The target is the ubiquitin-like domain of ubiquitin-like protein 4A-B from rainbow trout (Oncorhynchus mykiss), and the binder is a nanobody. The site poses a mixed chemical problem. Greasy side chains (L8, L44, V70, V71) sit among basic ones (K9, R42, K46, K48, R72), with acidic E53 and E76 nearby and small G47, A49 and A51 between. A binder has to cover the greasy part without stranding charges. Everything said here about binding comes from computed structure predictions, not from measurements.

Target sequence: MILTIKPLKGKECNVQVTEDEKVSMVKELVSERLNIPANQQRLLYKGKALADEYRLSDYSIGPEAKLNLVVRPAGE

Starting nanobody, the first parent: QVQLQESGGGLVQAGGSLRLSCAASGNIGSLELIGWYRQAPGKEREFVAGIVYGEPYYADSVKGRFTISRDNAKNTVYLQMNSLKPEDTAVYYCAALRRYSNDSYWGQGTQVTVSS

This is the structural model for those sequences.
């Protein structure tokens, strides 16, 4: 499935994953697309923060879902 | 814990203005994001505006029309909504995200209705 990743500031990107993929893997794909280190990423779905160890299906994230991305300052 | 209480919703004509308030209480010292989401009938909840690490951010659909601000003395966040359109009709939720956890906090919502 395709997810749209929408940073609060900057250009959005798409990532292709399965529903049972871990949030941590999504952050690695976003890192490749947007050049933002995974440890500075906070992914949100409908305002809920997504934990690295859970799967997209644990949050009921399905096809064409839109995730917001908050970027932490370096060292946060 | 954090409690969020919205106020200021109502009925307004298209082109009009409305100001929403969100009073925050509790352990508010480490909030990474505080701001506003909205949900229109039959649609998914969406980000509207937020203050993240002291900086304001806006959804593209509201840029130039909405302004978010914060009164730290009152622990209150405001959403000034100008040039309102019927598509702005929604329940507006105040939301907050804690910096070092997955904890999020939500108010009960306030209805904004924009008539044509």
């Amino acid at each position: 499935m395709i997810l749209t990743i929408k940073p609060l500031k900057g250009k959005e990107c798409n990532v292709q994953v399965t529903e049972d993929e871990k949030v941590s893997m999504v952050k690695e794909l976003v890192s490749e697309r947007l050049n933002i280190p995974a440890n500075q990423q906070r992914l949100l779905y409908k305002g809920k923060a997504l934990a690295d160890e859970y799967r997209l299906s644990d949050y009921s994230i399905g096809p064409e879902a839109k995730l917001n991305l908050v970027v932490r300052p370096a060292g946060e | 814990q954090v409690q969020l209480q919205e106020s200021g919703g109502g009925l307004v004509q298209a082109g009009g203005s409305l100001r929403l308030s969100c009073a925050a209480s509790g352990n508010i010292g480490s909030l990474e994001l505080i701001g506003w989401y909205r949900q229109a009938p039959g649609k998914e909840r969406e980000f509207v505006a937020g203050i993240v690490y002291g900086e304001p951010y806006y959804a593209d659909s509201v840029k130039g029309r909405f302004t978010i601000s914060r009164d730290n003395a009152k622990n209150t966040v405001y959403l000034q909504m100008n040039s309102l359109k019927p598509e702005d009709t929604a329940v507006y939720y105040c939301a907050a995200l804690r910096r070092y956890s997955n904890d999020s906090y939500w108010g009960q919502g306030t209805q904004v209705t924009v008539s044509s």

Residues are numbered straight along each chain, not by an antibody scheme. Each mutant is compared with the parent, the best design so far.

## E32S + L97H + R99K

The way I see it, E32S + L97H + R99K is a predicted loss for binding, and the starting design remains the parent. There, E32 in CDR1 forms salt bridges with target R42 and R72. In CDR3, L97 packs against R42 and L44, while R99 pairs with E76 and hydrogen-bonds through its backbone to R42 and R72. The mutant's placement is too uncertain to read new contacts. Serine removes a negative charge facing two arginines, which may contribute, but the three replacements can't be separated.

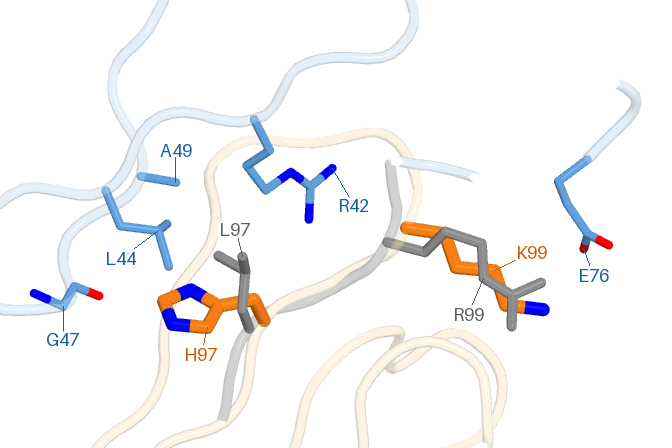
L97H and R99K in close-up near target R42, L44 and E76, with old side chains gray, new ones orange and the target's residues blue. These views use one predicted model apiece and draw its polar contacts as dashes; only those that persist from model to model count as bonds in the text.

## N102T

The N102T variant is predicted to bind the target better, so T102 is carried forward. Position 102, in CDR3, rests against target A49 and A51 before and after the replacement. Threonine swaps an amide for a smaller side chain with a methyl group, which probably suits the two alanines. Elsewhere, binder R45 now hydrogen-bonds to the backbone of K46 and Y100 to that of E76, while E32 loses R72 and R99 loses its backbone hydrogen bonds.

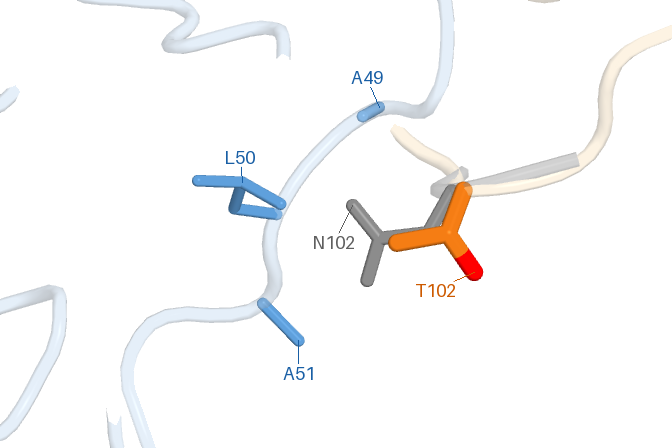
N102T in close-up beside target A49, L50 and A51.

## Y53F + S104F

Variant Y53F + S104F on the binder; predicted affinity is far lower than the parent's, and neither replacement is kept. In the parent, Y53 in CDR2 lies against target R72, P73 and E76, whereas S104 in CDR3 has no steady contact. The model can't place this mutant reliably. Y53F removes only a hydroxyl and S104F adds a large aromatic ring, but nothing here shows which one does the harm.

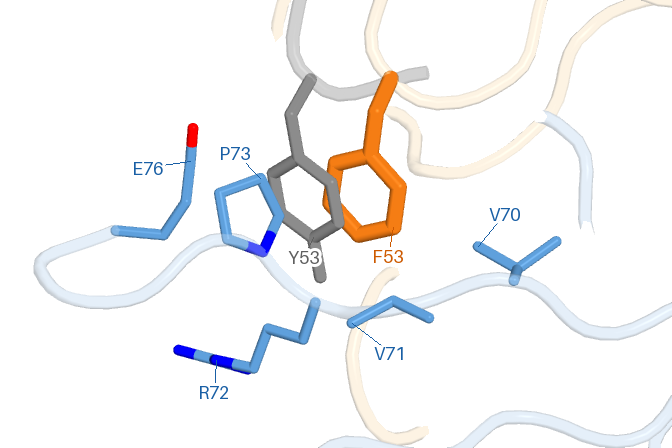
Y53F in close-up near target V70, V71, R72, P73 and E76.

## V52I + Y57Q

The way I see it, V52I + Y57Q is a large predicted loss for binding, and the parent stands. Both positions are in CDR2. V52 has only a marginal touch on target L8 and V70, while Y57 packs against L8 and K9. V52I adds a little greasy bulk; Y57Q trades an aromatic ring for a polar amide. With no dependable placement for the mutant, the cause stays open.

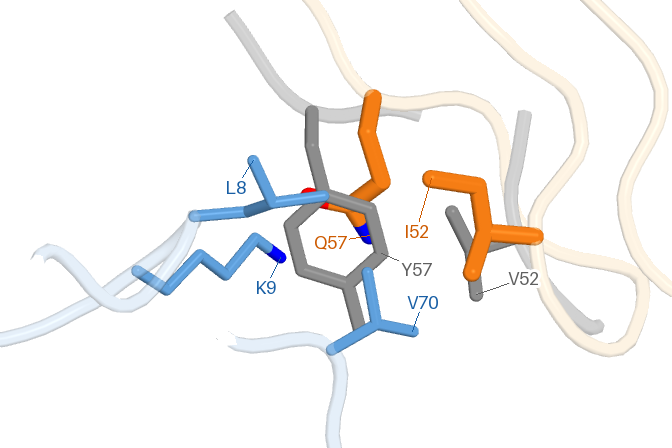
V52I and Y57Q in close-up near target L8, K9 and V70.

## Y57W + Y100W + S101E

The Y57W + Y100W + S101E variant is predicted to bind the target worse, so the parent is unchanged. W57 in CDR2 still covers target L8 and K9. In CDR3, W100 still packs on R72 and E76 but loses tyrosine's hydrogen bond to the backbone of E76, and E101 keeps the backbone hydrogen bond to R42 that S101 makes. That lost tyrosine bond may matter, though the three replacements arrive together and some contacts are gained elsewhere, including E32 with R72.

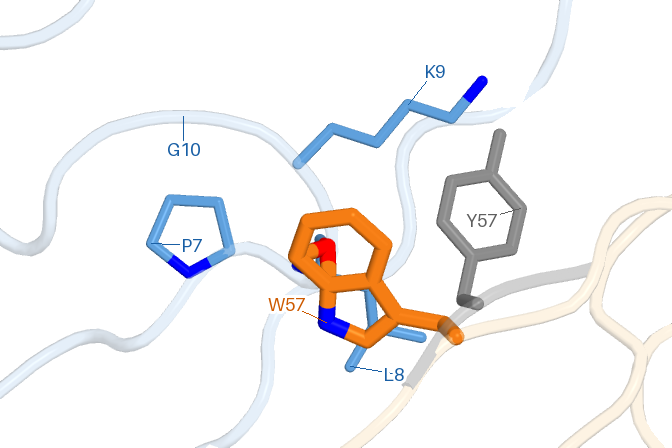
Y57W in close-up near target P7, L8, K9 and G10.

## R98S + S104R

Variant R98S + S104R on the binder; predicted affinity drops far below the parent's, and both CDR3 replacements are discarded. R98 only grazes target R42 in the parent, and S104 makes no steady contact. The mutant has no reliable placement. S104R does bring a positive charge towards a region containing K46 and K48, so repulsion is a possible reason, but R98S is changed too.

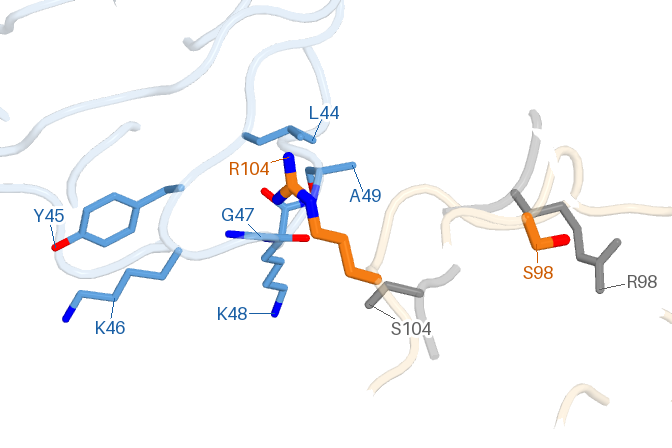
R98S and S104R, laid onto the earlier design's pose, near target L44, K46, G47 and K48.

## L33Y + L97F

The way I see it, L33Y + L97F is a large predicted loss for binding, and the parent stays. L33 in CDR1 lightly touches target L8 and V70; L97 in CDR3 packs against R42 and A49. Both replacements put an aromatic ring where a leucine was. The extra size may be hard to accommodate, but the model gives no trustworthy view of the new contacts and the pair can't be split.

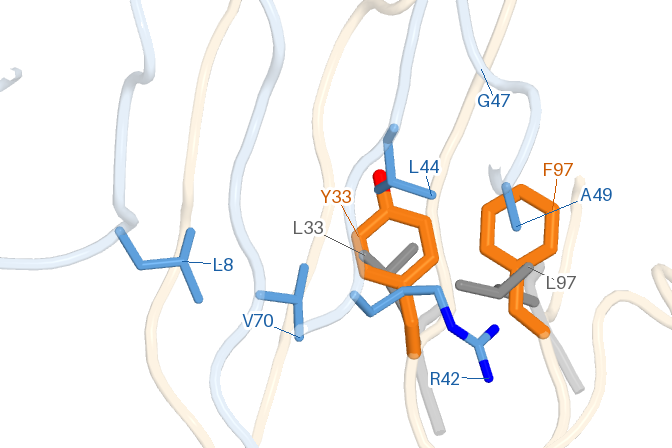
L33Y and L97F in close-up near target L8, R42, A49 and V70.

## S101G + T102R + S104L

The S101G + T102R + S104L variant is predicted to bind the target better, and all three CDR3 replacements enter the new parent. G101 keeps the backbone hydrogen bond to target R42, so that contact needs no side chain. T102 sat on A49 and A51; R102 keeps A51, pairs backbone to backbone with A49 and adds a salt bridge to E53. S104 had no steady contact, whereas L104 packs on L44 and G47 and bonds backbone to backbone with G47. Opposite charges at E53 and greasy contact at L44 plausibly help, but the shares are unknown. Binder D103 also gains a salt bridge to K48.

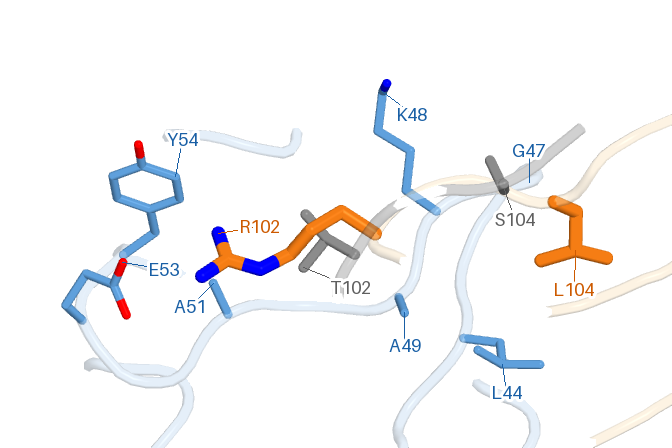
T102R and S104L in close-up near target L44, G47, A49, A51 and E53.

## Y53F + R102T + L104F

Variant Y53F + R102T + L104F on the binder; predicted affinity is far lower than the parent's, so all three are dropped. F53 in CDR2 still packs on target R72 and P73 and adds V70. In CDR3, T102 keeps the backbone pairing with A49 but loses A51 and the salt bridge to E53, while F104 keeps L44 and G47 and adds K48. The lost charge pair at E53 is one likely cost; the data don't isolate it.

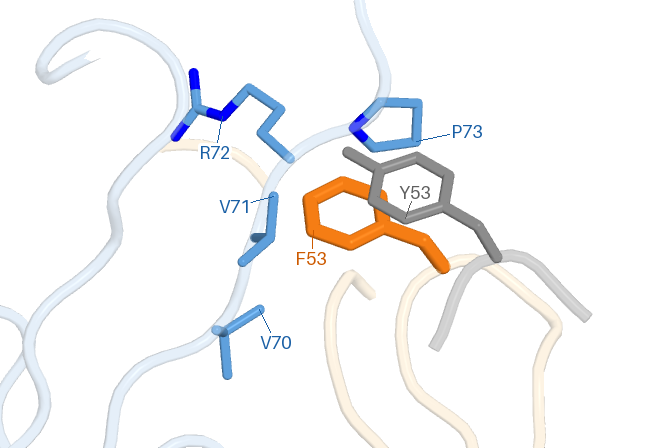
Y53F in close-up near target V70, V71, R72 and P73.

## E32G

The way I see it, E32G is a large predicted loss for binding, and E32 stays in the parent. This CDR1 glutamate forms salt bridges with target R42 and R72 and packs on R72; G32 has no steady contact. Binder V52 also loses V70, and L104 loses L44. Glycine takes away both charge and bulk, so this mutant shows that losing the whole side chain is costly, not which property counts.

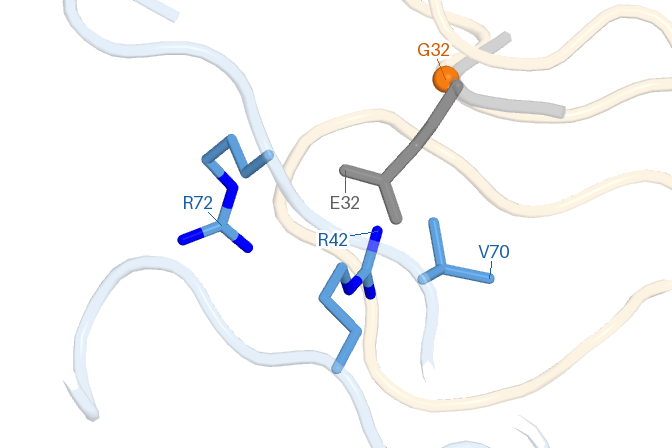
E32G in close-up near target R42, V70 and R72.

## L104S

The L104S variant is predicted to bind the target far worse, so L104 remains. In the parent this CDR3 leucine packs on target L44 and G47 and shares a backbone pairing with G47. S104 merely grazes G47. The likely reason is that serine is too small and polar to cover the greasy surface. Nearby, R102 loses its backbone pairing with A49 and D103 its salt bridge to K48.

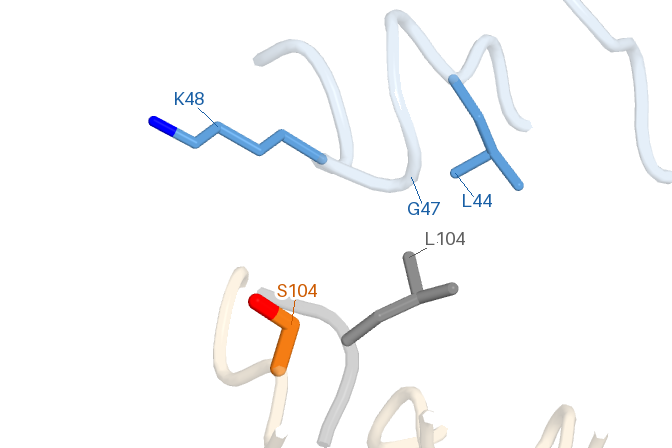
L104S in close-up near target L44, G47 and K48.

## Y53F + R102P

Variant Y53F + R102P on the binder; predicted affinity falls far below the parent's, and neither is kept. Y53 in CDR2 packs on target R72 and P73. R102 in CDR3 pairs with the backbone of A49, packs on A51 and bridges to E53. No dependable placement exists for the mutant, but proline has no charge to offer E53, which may explain part of the loss. Y53F's share is unknown.

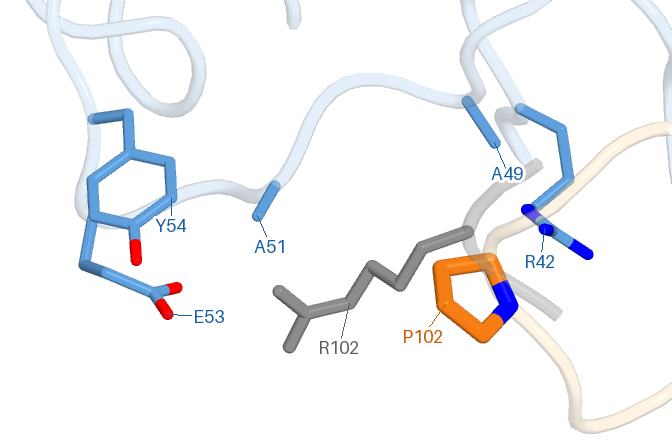
R102P, laid onto the earlier design's pose, near target R42, A49, A51 and E53.

## L104F

The way I see it, L104F is a predicted loss for binding, and leucine stays in the parent. F104 in CDR3 keeps every contact L104 makes, with target L44 and G47, and adds packing on K48. The contact list therefore doesn't explain the result. Phenylalanine's larger, rigid ring may simply fit less well than leucine.

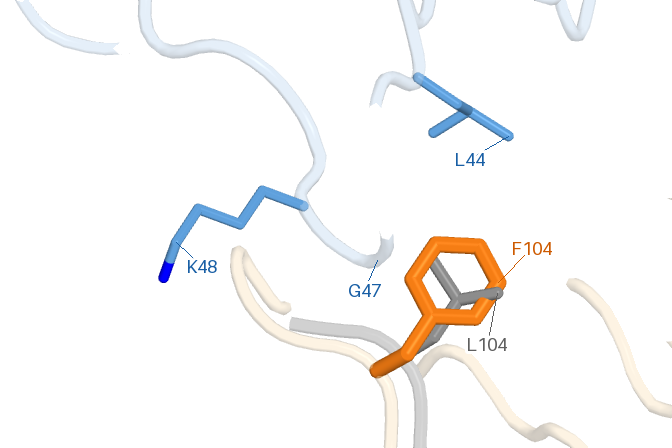
L104F in close-up near target L44, G47 and K48.

## G29S + E32I

The G29S + E32I variant is predicted to bind the target better, and both CDR1 replacements are carried forward. Position 29 has no steady contact before or after. E32 gives up its salt bridges to target R42 and R72, and I32 only brushes V70. Contacts from V52 to V70 and from L104 to L44 also disappear, so the contacts don't account for the gain. Isoleucine's greasy character near V70 may help, but G29S isn't ruled out as the source.

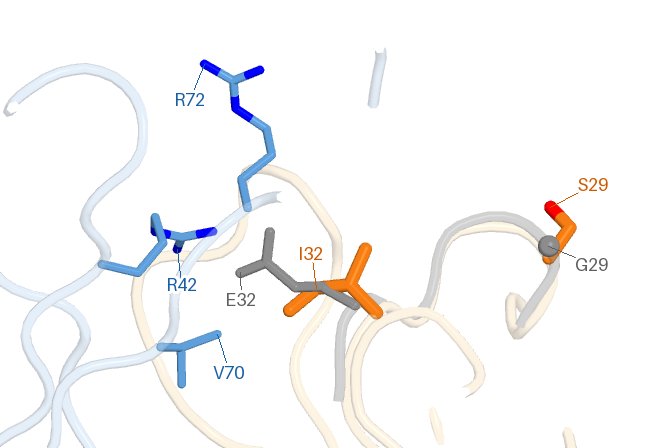
G29S and E32I in close-up near target R42, V70 and R72.

## D103S

Variant D103S on the binder; predicted affinity roughly matches the parent's, and D103 is retained. This CDR3 aspartate forms a salt bridge with target K48. S103 has only faint contact with G47, K48 and A49. The charge pair therefore seems to add little overall, perhaps because what it gains is offset by the cost of pulling both charges out of water.

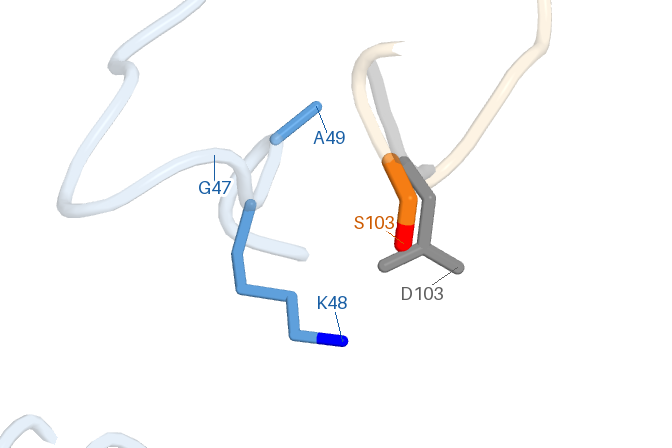
D103S in close-up near target G47, K48 and A49.

## Y57S

The way I see it, Y57S is a predicted gain for binding, and S57 joins the parent. In CDR2, Y57 packs on target L8 and K9; S57 keeps L8 alone. Meanwhile binder Y37 gains a hydrogen bond to N68, and Y53 gains packing on V71. The smaller side chain may let these neighbors settle closer, though that is an inference.

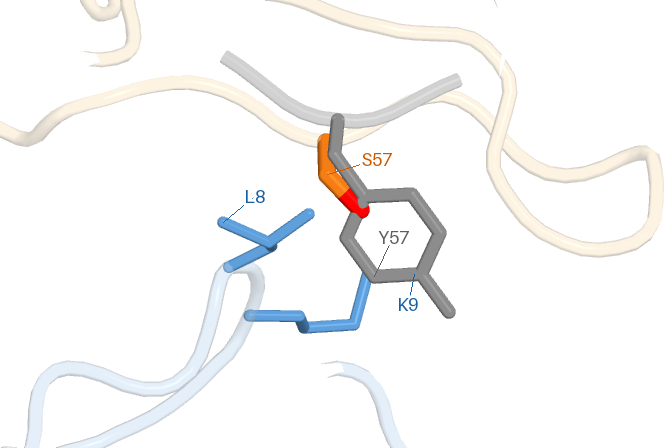
Y57S in close-up near target L8 and K9.

## What this target wants from a binder

The last parent is the overall best, predicted to bind far better than the start. It carries G29S, E32I, Y57S, S101G, N102R and S104L.

Final design: QVQLQESGGGLVQAGGSLRLSCAASGNISSLILIGWYRQAPGKEREFVAGIVYGEPSYADSVKGRFTISRDNAKNTVYLQMNSLKPEDTAVYYCAALRRYGRDLYWGQGTQVTVSS

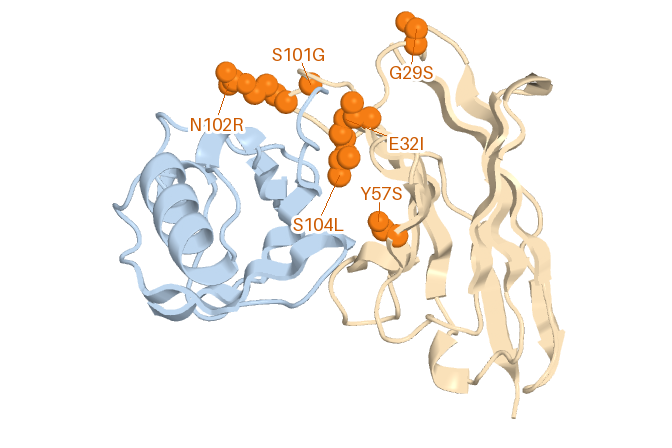
The whole final complex, with the target pale blue, the binder pale orange and the side chains that differ from the start as orange spheres.

The predictions favor a CDR3 that fits closely along the target's G47 to E53 stretch. Position 104 wants leucine: serine and phenylalanine each lose when tried alone. Position 102 favors arginine, which can reach E53, though it arrived with other replacements. Position 101 needs mainly its backbone bond to R42, and glycine suffices. R99, paired with E76, and L97 are best left alone, although their replacements were never tested singly.

In CDR2, small S57 is favored over tyrosine. Y53 packs around R72 and P73 and looks worth keeping, but Y53F always came with other changes. In CDR1, position 32 shouldn't be stripped to glycine; isoleucine is favored, with G29S sharing any credit.

The broader lesson is to avoid judging a mutant by counting contacts. A salt bridge can vanish at little cost, as at D103, and an added contact can accompany a loss, as at L104F.